Designing a minibinder for the flagellar protein FlaG

Target, FlaG from Betaproteobacteria: MLQASSEAVANPTPERILQAVHEIRRAVEPIANNLNFSIDQESGKTVIRVVDSKTREFIRQIPSEELLSISHALSRLAGLLVQAKA

Starting binder: SEEEEEEGESEEELEREIARAEAEFQRLLRDIRLDILDIFLERSGRDDLERVRRQFRQLVENFIKIARRYGISEREFRRKADRKFRRYLRARQ

Predicted starting complex, target first:
């Protein structure tokens, strides 16, 4: 399980982002127990929805602008890796 | 030779793109954590200050621990987190 962190740094993939987001959720929920996090991947984007634990009201979605920036960087890197492996 | 120079330039381009992707990942990880701190303080409102302070500190330390596993420097994050808590204190008065 911990082996992936070194390889994730060398290969910044959507799975690395998702893993980091799950770690963040596990660090938050025991402390801010009035908040729940829903993590979803849709159309290649990671979306974090923050919900009130008691009322189940939607509070906020963490912005896709940041995810778009990472998607562009990952796309360029994937193209370069394909060229290097050819 | 010319072949070595061409491979050096292509390898340098790959290294630059890896560095750029890493920087964007670090930026994303930082911004997600800062957004969560904002939400926590907003939802804390006028709750017990000692409890909010303790919970906020725990969040910050946990977030720093996570970032360290990814090799990320956290000096800027800690400064921004401190600023958010000070702003919360002022708004609470």
């Amino acid at each position: 399980m911990l082996q992936a962190s070194s390889e994730a740094v060398a290969n910044p993939t959507p799975e690395r982002i998702l893993q980091a987001v799950h770690e963040i959720r596990r660090a938050v929920e025991p402390i801010a127990n009035n908040l729940n996090f829903s993590i979803d991947q849709e159309s290649g984007k990671t979306v974090i929805r923050v919900v009130d634990s008691k009322t189940r009201e939607f509070i906020r979605q963490i912005p896709s602008e940041e995810l778009l920036s990472i998607s562009h960087a990952l796309s360029r890197l994937a193209g370069l890796l394909v060229q290097a492996k050819a | 030779s010319e072949e070595e120079e061409e491979e050096g330039e292509s390898e340098e381009e790959l290294e630059r793109e890896i560095a750029r992707a890493e920087a964007e990942f670090q930026r994303l990880l930082r911004d997600i954590r800062l957004d969560i701190l904002d939400i926590f303080l907003e939802r804390s409102g006028r709750d017990d200050l000692e409890r909010v302070r303790r919970q906020f500190r725990q969040l910050v330390e946990n977030f720093i621990k996570i970032a360290r596993r990814y090799g990320i420097s956290e000096r800027e994050f800690r400064r921004k987190a401190d600023r958010k808590f000070r702003r919360y204190l002022r708004a609470r008065q």

Nothing here is measured: all structures and effects on binding are a model's predictions.

1. Q: What does E24M+L28M+L59Q+Y70E do to the starting design, the current lead? A: Predicted affinity decreases sharply, and no reliable pose emerges. In the lead, binder Leu59 on helix 2 packs against target Val28 and Ile31, while binder Tyr70 lies on target Arg16 and Ala20 and hydrogen-bonds to Glu23. Polar replacements at these sites seem a likelier problem than the methionines on helix 1, though no edit is tested alone.

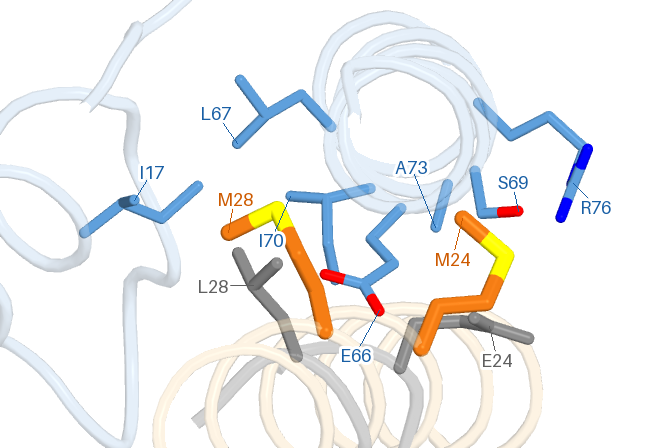
L28M+E24M laid onto the earlier pose near target Ile17, Ser69 and Ile70, with old side chains gray, new ones orange and target residues blue. Each close-up shows one of several predicted models, with close polar atoms joined by dashes; a bond that most other predictions lack is treated as absent in the text.

2. Q: How does E13D+F25Y+Q55R+L59A fare? A: It brings a large decrease in predicted affinity, with no dependable pose. Alanine is probably too short to cover target Val28 and Ile31 as binder Leu59 does. The design also adds a hydroxyl to binder Phe25, which lies on target Arg16, Ile17 and Ala20, and replaces binder Gln55, which hydrogen-bonds to the backbone of target Ile31.

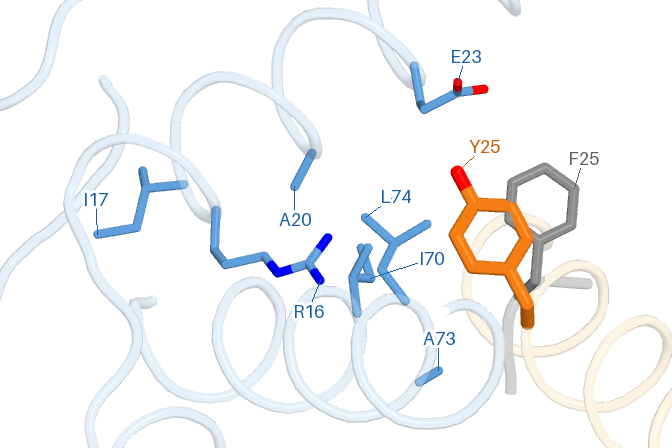
F25Y beside target Arg16, Ile17 and Ala20.

3. Q: What follows from E13R+F40R+L59A+R69I? A: Predicted affinity decreases steeply, and the model cannot place the binder with confidence. Binder Leu59 is again shortened, a charge replaces binder Phe40 against target Ala32, and isoleucine cannot keep binder Arg69's salt bridge to target Glu23. Any of these could matter, whereas binder Glu13 has no lasting contact to lose.

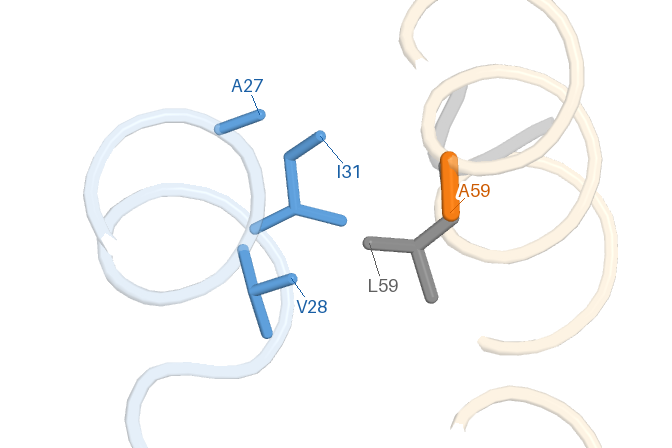
L59A laid onto the earlier pose, with target Ala27, Val28 and Ile31.

4. Q: What is the effect of E17M+E24R+N62D+Y70D? A: Predicted affinity decreases greatly, leaving the pose uncertain. Methionine cannot form binder Glu17's salt bridge with target Arg76, and aspartate puts a charge where binder Asn62 meets target Ala27. Replacing binder Tyr70 with aspartate removes a ring and may repel target Glu23, its former hydrogen-bond partner.

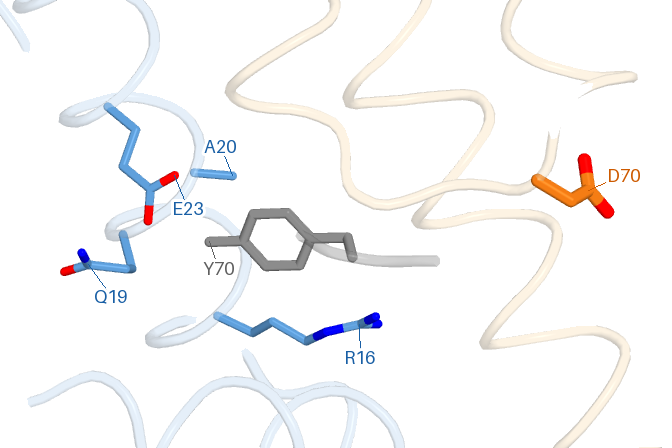
Y70D laid onto the earlier pose, with target Arg16, Ala20 and Glu23.

5. Q: How does L14F+I36N+R43K+Y70Q compare with the current lead? A: A large decrease in predicted affinity results, without a trustworthy pose. Binder Ile36 on helix 1 sits among target Val28, Phe37 and Ile62, nonpolar surroundings that probably suit asparagine poorly. The ring at binder position 70 disappears too. R43K looks milder, since it keeps the positive charge that pairs with target Asp52.

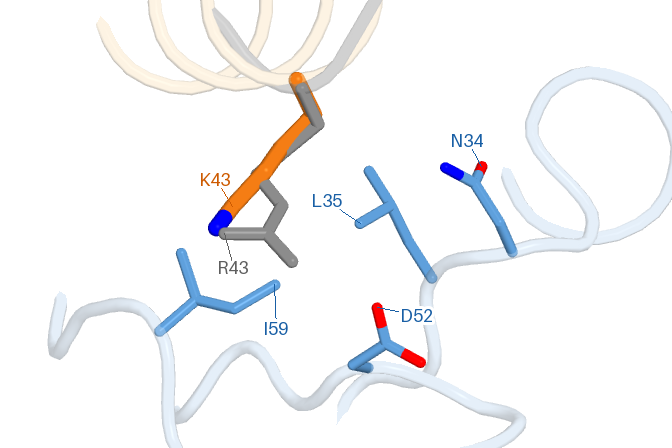
R43K laid onto the earlier pose, with target Leu35, Asp52 and Ile59.

6. Q: What happens with A21L+I32Y+D35H+F40L? A: Predicted affinity decreases markedly. The binder shifts, its Leu21 meeting target Ala73 and Leu74 instead of Pro12. Binder Tyr32 adds target Val21 and binder His35 adds target Arg60, but binder Leu40 only grazes target Ala32. The salt bridge to target Arg76 and some packing on Arg16 and Ala27 vanish, suggesting that the bulkier side chains displace useful contacts.

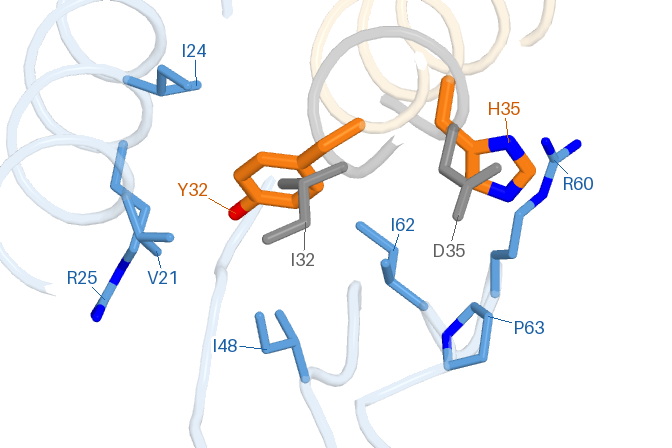
I32Y+D35H with target Val21, Ile24, Ile48, Arg60 and Ile62.

7. Q: What does E42P+Q58E+L59V do? A: Predicted affinity decreases heavily, and no pose is convincing. Proline removes binder Glu42's salt bridge to target Arg60 and may distort helix 1. On helix 2, binder position 58 gains a charge beside target Ile31, and valine at 59 may be too short to fill the space against target Val28 and Ile31.

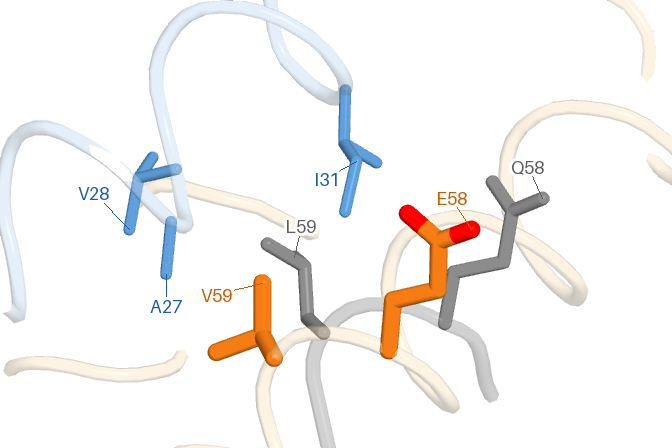
L59V+Q58E laid onto the earlier pose, with target Ala27, Val28 and Ile31.

8. Q: How does R20E+E24F+L29D+D35Y turn out? A: The decrease in predicted affinity is large, and the binder finds no reliable position. Binder Leu29 packs on target Ile24, where aspartate would be costly to shield from water. Rings replacing binder Glu24, near target Ser69 and Ile70, and binder Asp35, against target Ile62, could also crowd the interface.

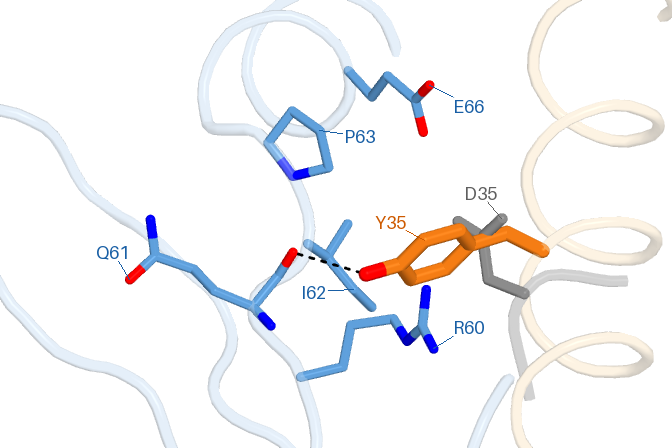
D35Y with target Arg60, Ile62 and Pro63.

9. Q: What comes of R33T+L59I+Y70F? A: Predicted affinity is essentially unchanged, so the current lead stays. Binder Thr33 still touches target Ile24, and binder Ile59 still covers target Val28 and Ile31. Binder Phe70 keeps the packing on target Arg16 and Ala20 but loses the hydrogen bond to Glu23, perhaps offset by new contacts with target Ala20, Ala27 and Leu81. Nonpolar bulk at binder positions 59 and 70 seems to matter more than exact identity.

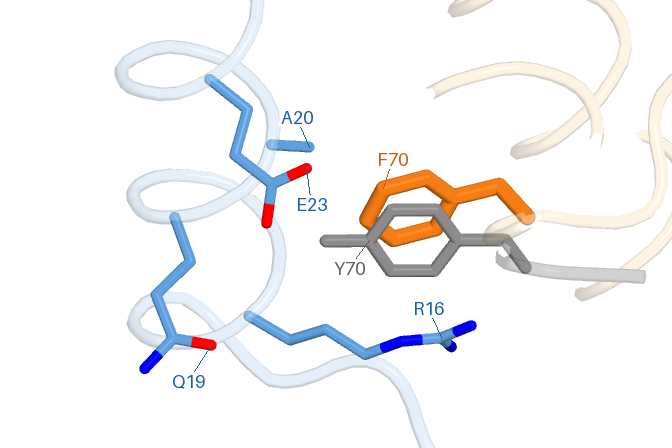
Y70F with target Arg16, Ala20 and Glu23.

10. Q: How does R43Y+Q55N+L59R perform? A: Predicted affinity decreases drastically, with no credible pose. Tyrosine cannot replace binder Arg43's salt bridge to target Asp52, and asparagine at binder position 55 may fall short of the target Ile31 backbone. Arginine at 59 brings a charge to target Val28 and Ile31, a patch that appears to need a leucine-sized hydrocarbon.

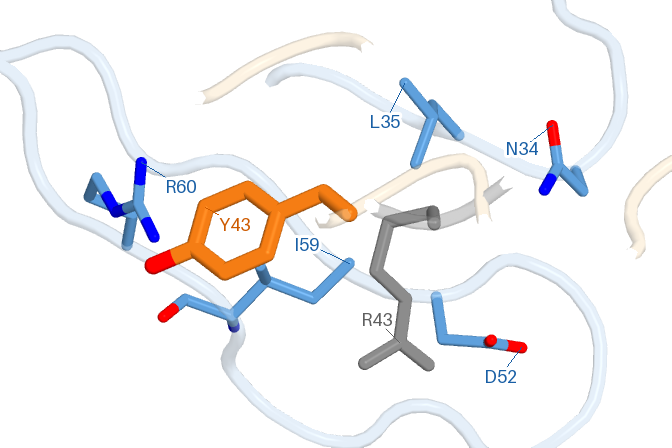
R43Y laid onto the earlier pose, with target Leu35, Asp52 and Ile59.

11. Q: What is the effect of E9F+I18E+D35E? A: Predicted affinity increases, and this design becomes the current lead. Binder Glu35, one carbon longer than aspartate, keeps its contact with target Ile62 and gains a salt bridge to Arg60. That plausibly outweighs the packing lost between binder positions 18 and 14 and target Leu77 and Leu80, although the edit is not isolated. Binder Phe9, in a loop, makes no lasting contact.

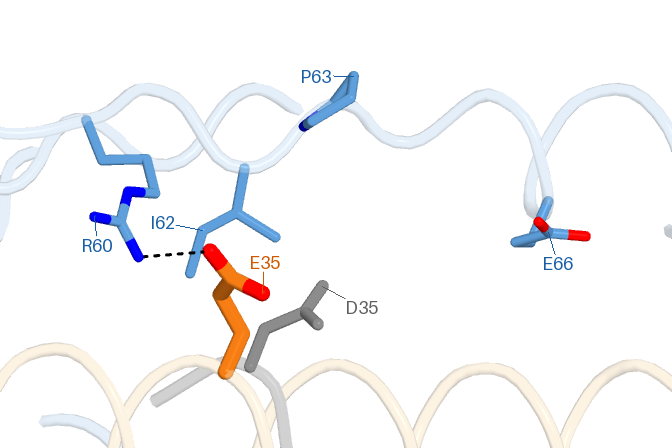
D35E with target Arg60, Ile62 and Pro63.

12. Q: What does E6R+F25P+R33Y+E35Y do to the current lead? A: It decreases predicted affinity sharply. The pose moves, and binder Pro25 meets target Ala73 and Arg76 instead of Arg16, Ile17 and Ala20, possibly because proline disturbs helix 1. Binder Tyr35 touches target Arg60 but cannot form the salt bridge. The bridge from binder Glu22 to target Arg16 also goes, along with some packing on target Ile24 and Ile48.

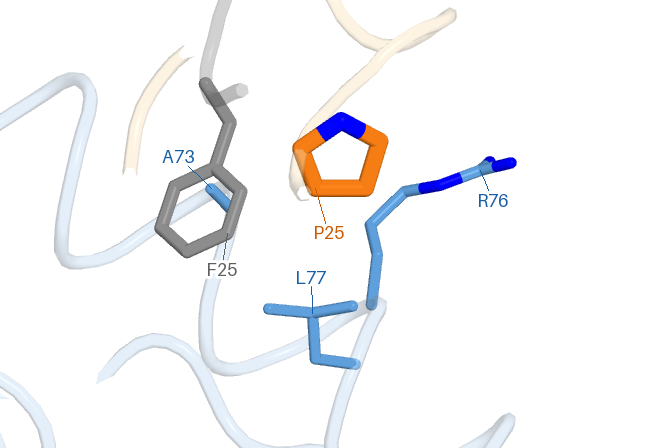
F25P with target Ala73, Arg76 and Leu77, the old binder laid onto the new pose.

13. Q: How does E42V+Q58H+N62L fare? A: Predicted affinity decreases. On helix 2, binder His58 and Leu62 keep their predecessors' contacts with target Ile31 and Ala27 without adding any. Binder Val42 loses the salt bridge to target Arg60 and finds no other steady partner, making it the most visible explanation.

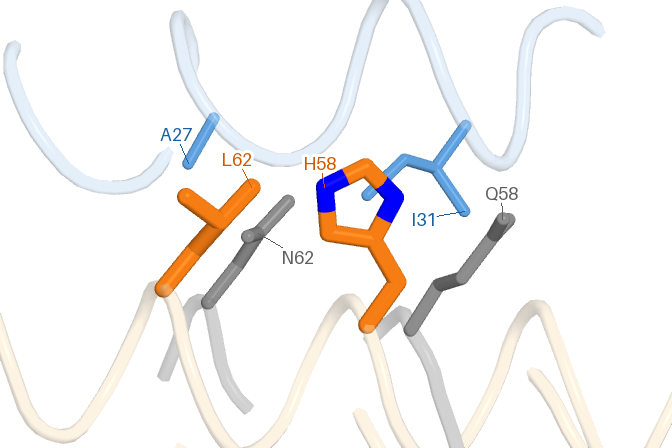
N62L+Q58H with target Ala27 and Ile31.

14. Q: What follows from E6K+I36F+F40M+Q55M? A: The result is a decrease in predicted affinity. Binder Phe36 adds target Leu35 to Val28 and Phe37, but binder Ile39 and Arg43 lose that same leucine, so the ring may merely displace its neighbours. Binder Met40 no longer holds target Ala32, and binder Met55 touches target Ile31 without the backbone hydrogen bond that glutamine provides.

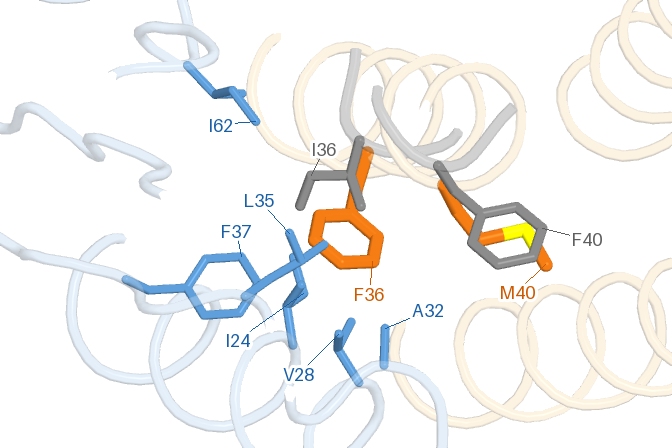
I36F+F40M with target Val28, Ala32, Leu35 and Phe37.

15. Q: What happens with E24M+F25M+Q58I+N62M? A: Predicted affinity decreases. Binder Met24 removes a negative charge near target Glu66 and reaches Ala73 as well as Ile70, while binder Ile58 and Met62 keep the existing contacts. However, binder Met25 loses target Ala20, and packing on target Ile24 and Ile59 thins elsewhere. Flexible methionine may fill the site less well than binder Phe25's ring.

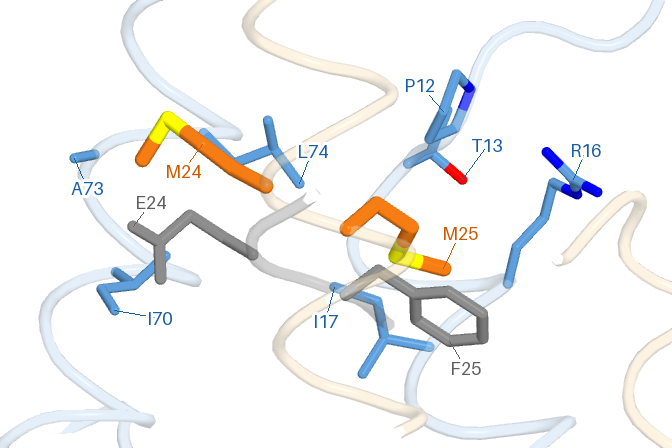
F25M+E24M with target Arg16, Ile17, Ile70 and Ala73.

16. Q: How does E17M+D31G+I39L+R69K compare? A: Predicted affinity increases, making this the current lead. The pose shifts, and binder Met17 trades a salt bridge to target Arg76 for packing on Leu80 and Leu81. Binder Glu18 now reaches target Leu81 and pairs with Lys85, and binder Arg20 rests on target Leu77. Binder Leu39 keeps target Leu35, Val50 and Arg60, Gly31 grazes target Leu67, and Lys69 preserves the bridge to target Glu23. Closer engagement of the target's C-terminal helix may explain the gain, even though binder Glu35 leaves target Arg60. E17M also appears in design 4, so its company evidently matters.

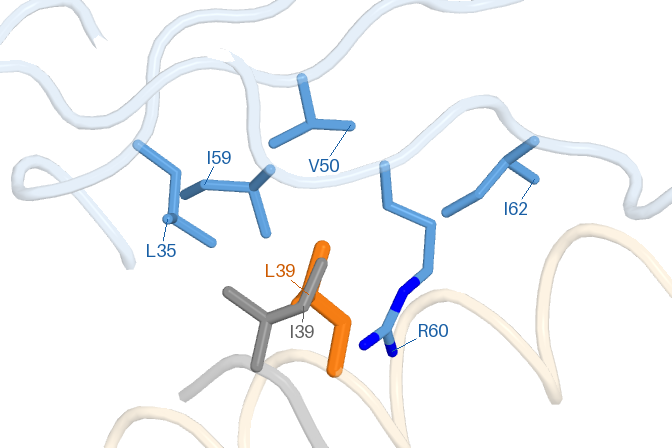
I39L with target Leu35, Val50, Ile59 and Arg60.

17. Q: What does E5N+E7A+E24L+R87E do? A: It increases predicted affinity and takes over as the current lead. Binder Leu24 packs on target Ile70, Ala73 and Leu74, replacing a glutamate that touches only Ile70 and Leu74. The other edits make no steady target contact, so a better match to this nonpolar patch is the likely reason. Hydrophobicity here is no guarantee, since methionine and phenylalanine at this position accompany decreases alongside other edits.

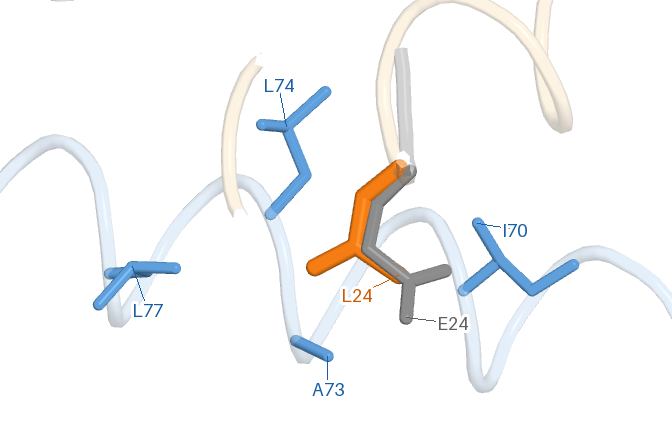
E24L with target Ile70, Ala73, Leu74 and Leu77.

18. Q: What comes of M17G+E18D+E35M+R43N? A: Predicted affinity decreases substantially. Binder Gly17 gives up most of the packing on target Leu77, Leu80 and Leu81, and binder Asp18 keeps target Lys85 but loses Leu81. In the lead, binder Glu35 hydrogen-bonds to the side chain and backbone of target Ser64; methionine keeps the surrounding packing but neither bond. Binder Asn43 loses the bridge to target Asp52, so several losses probably add up.

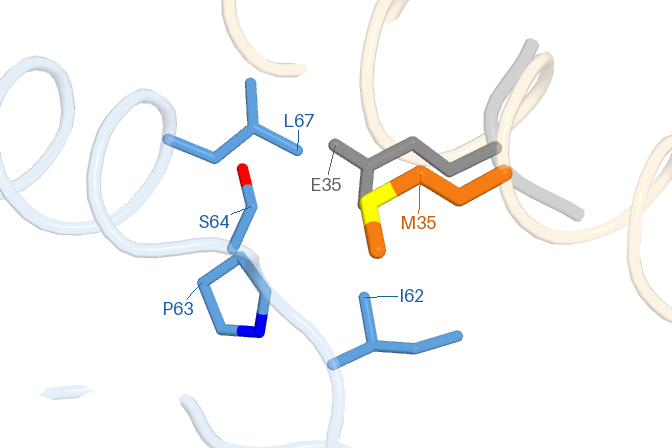
E35M with target Ile62, Pro63, Ser64 and Leu67.

19. Q: How does L14V+R20W+F25Y+E35V turn out? A: There is a large decrease in predicted affinity. Binder Val14 remains peripheral, Trp20 keeps target Leu77, and Tyr25 adds target Ala20 and Leu74. Binder Val35, however, touches only target Ile62, losing Pro63, Leu67 and the hydrogen bonds to Ser64. A short nonpolar side chain probably cannot do glutamate's job here.

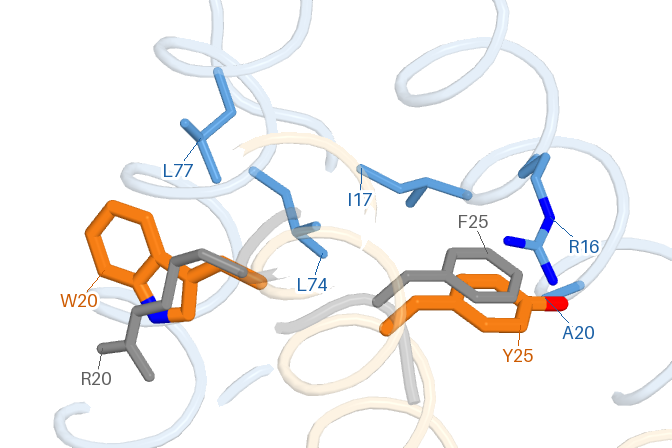
F25Y+R20W with target Arg16, Ile17, Ala20, Leu74 and Leu77.

The best overall is design 17, which also carries the edits of designs 11 and 16. It has a confidently modelled interface and far higher predicted affinity than the start.

Final binder: SEEENEAGFSEEELERMEARAEALFQRLLRGIRLEILDLFLERSGRDDLERVRRQFRQLVENFIKIARKYGISEREFRRKADRKFREYLRARQ

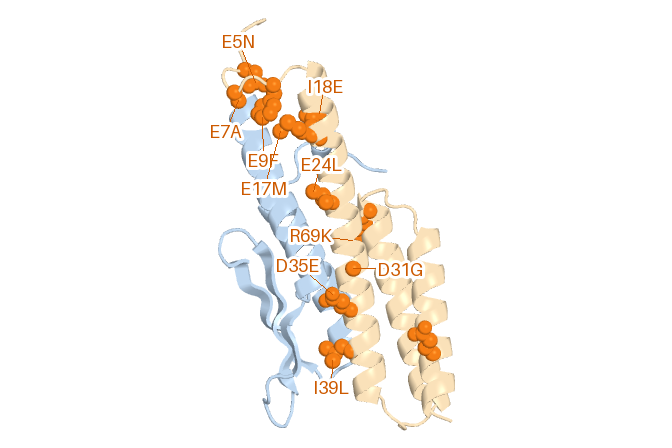
The whole final complex, with the target pale blue, the binder pale orange and side chains that differ from the start as orange spheres.

What does FlaG want from a binder? The predictions favor a nonpolar core on two helices. On binder helix 1, Met17 and Leu24 cover the target's C-terminal helix from Ile70 to Leu81, Phe25 lies on target Arg16 and Ile17, and aliphatic residues at 29, 32, 36 and 39, with Phe40, extend the packing toward the target's strands. On helix 2, they favor leucine or isoleucine at 59 against target Val28 and Ile31, and an aromatic ring at 70 over target Ala20.

Around that core, they favor polar side chains with matching partners: binder Glu35 with target Ser64, Gln55 with the target Ile31 backbone, Glu18 with target Lys85, Glu22 with target Arg16, Glu42 with target Arg60, Arg43 with target Asp52, and lysine or arginine at 69 with target Glu23. They disfavor small or polar residues in the core, proline in helix 1, larger rings at binder positions 32 and 36, and replacing Glu35. Because the edits always come in groups, each single-position preference remains an inference.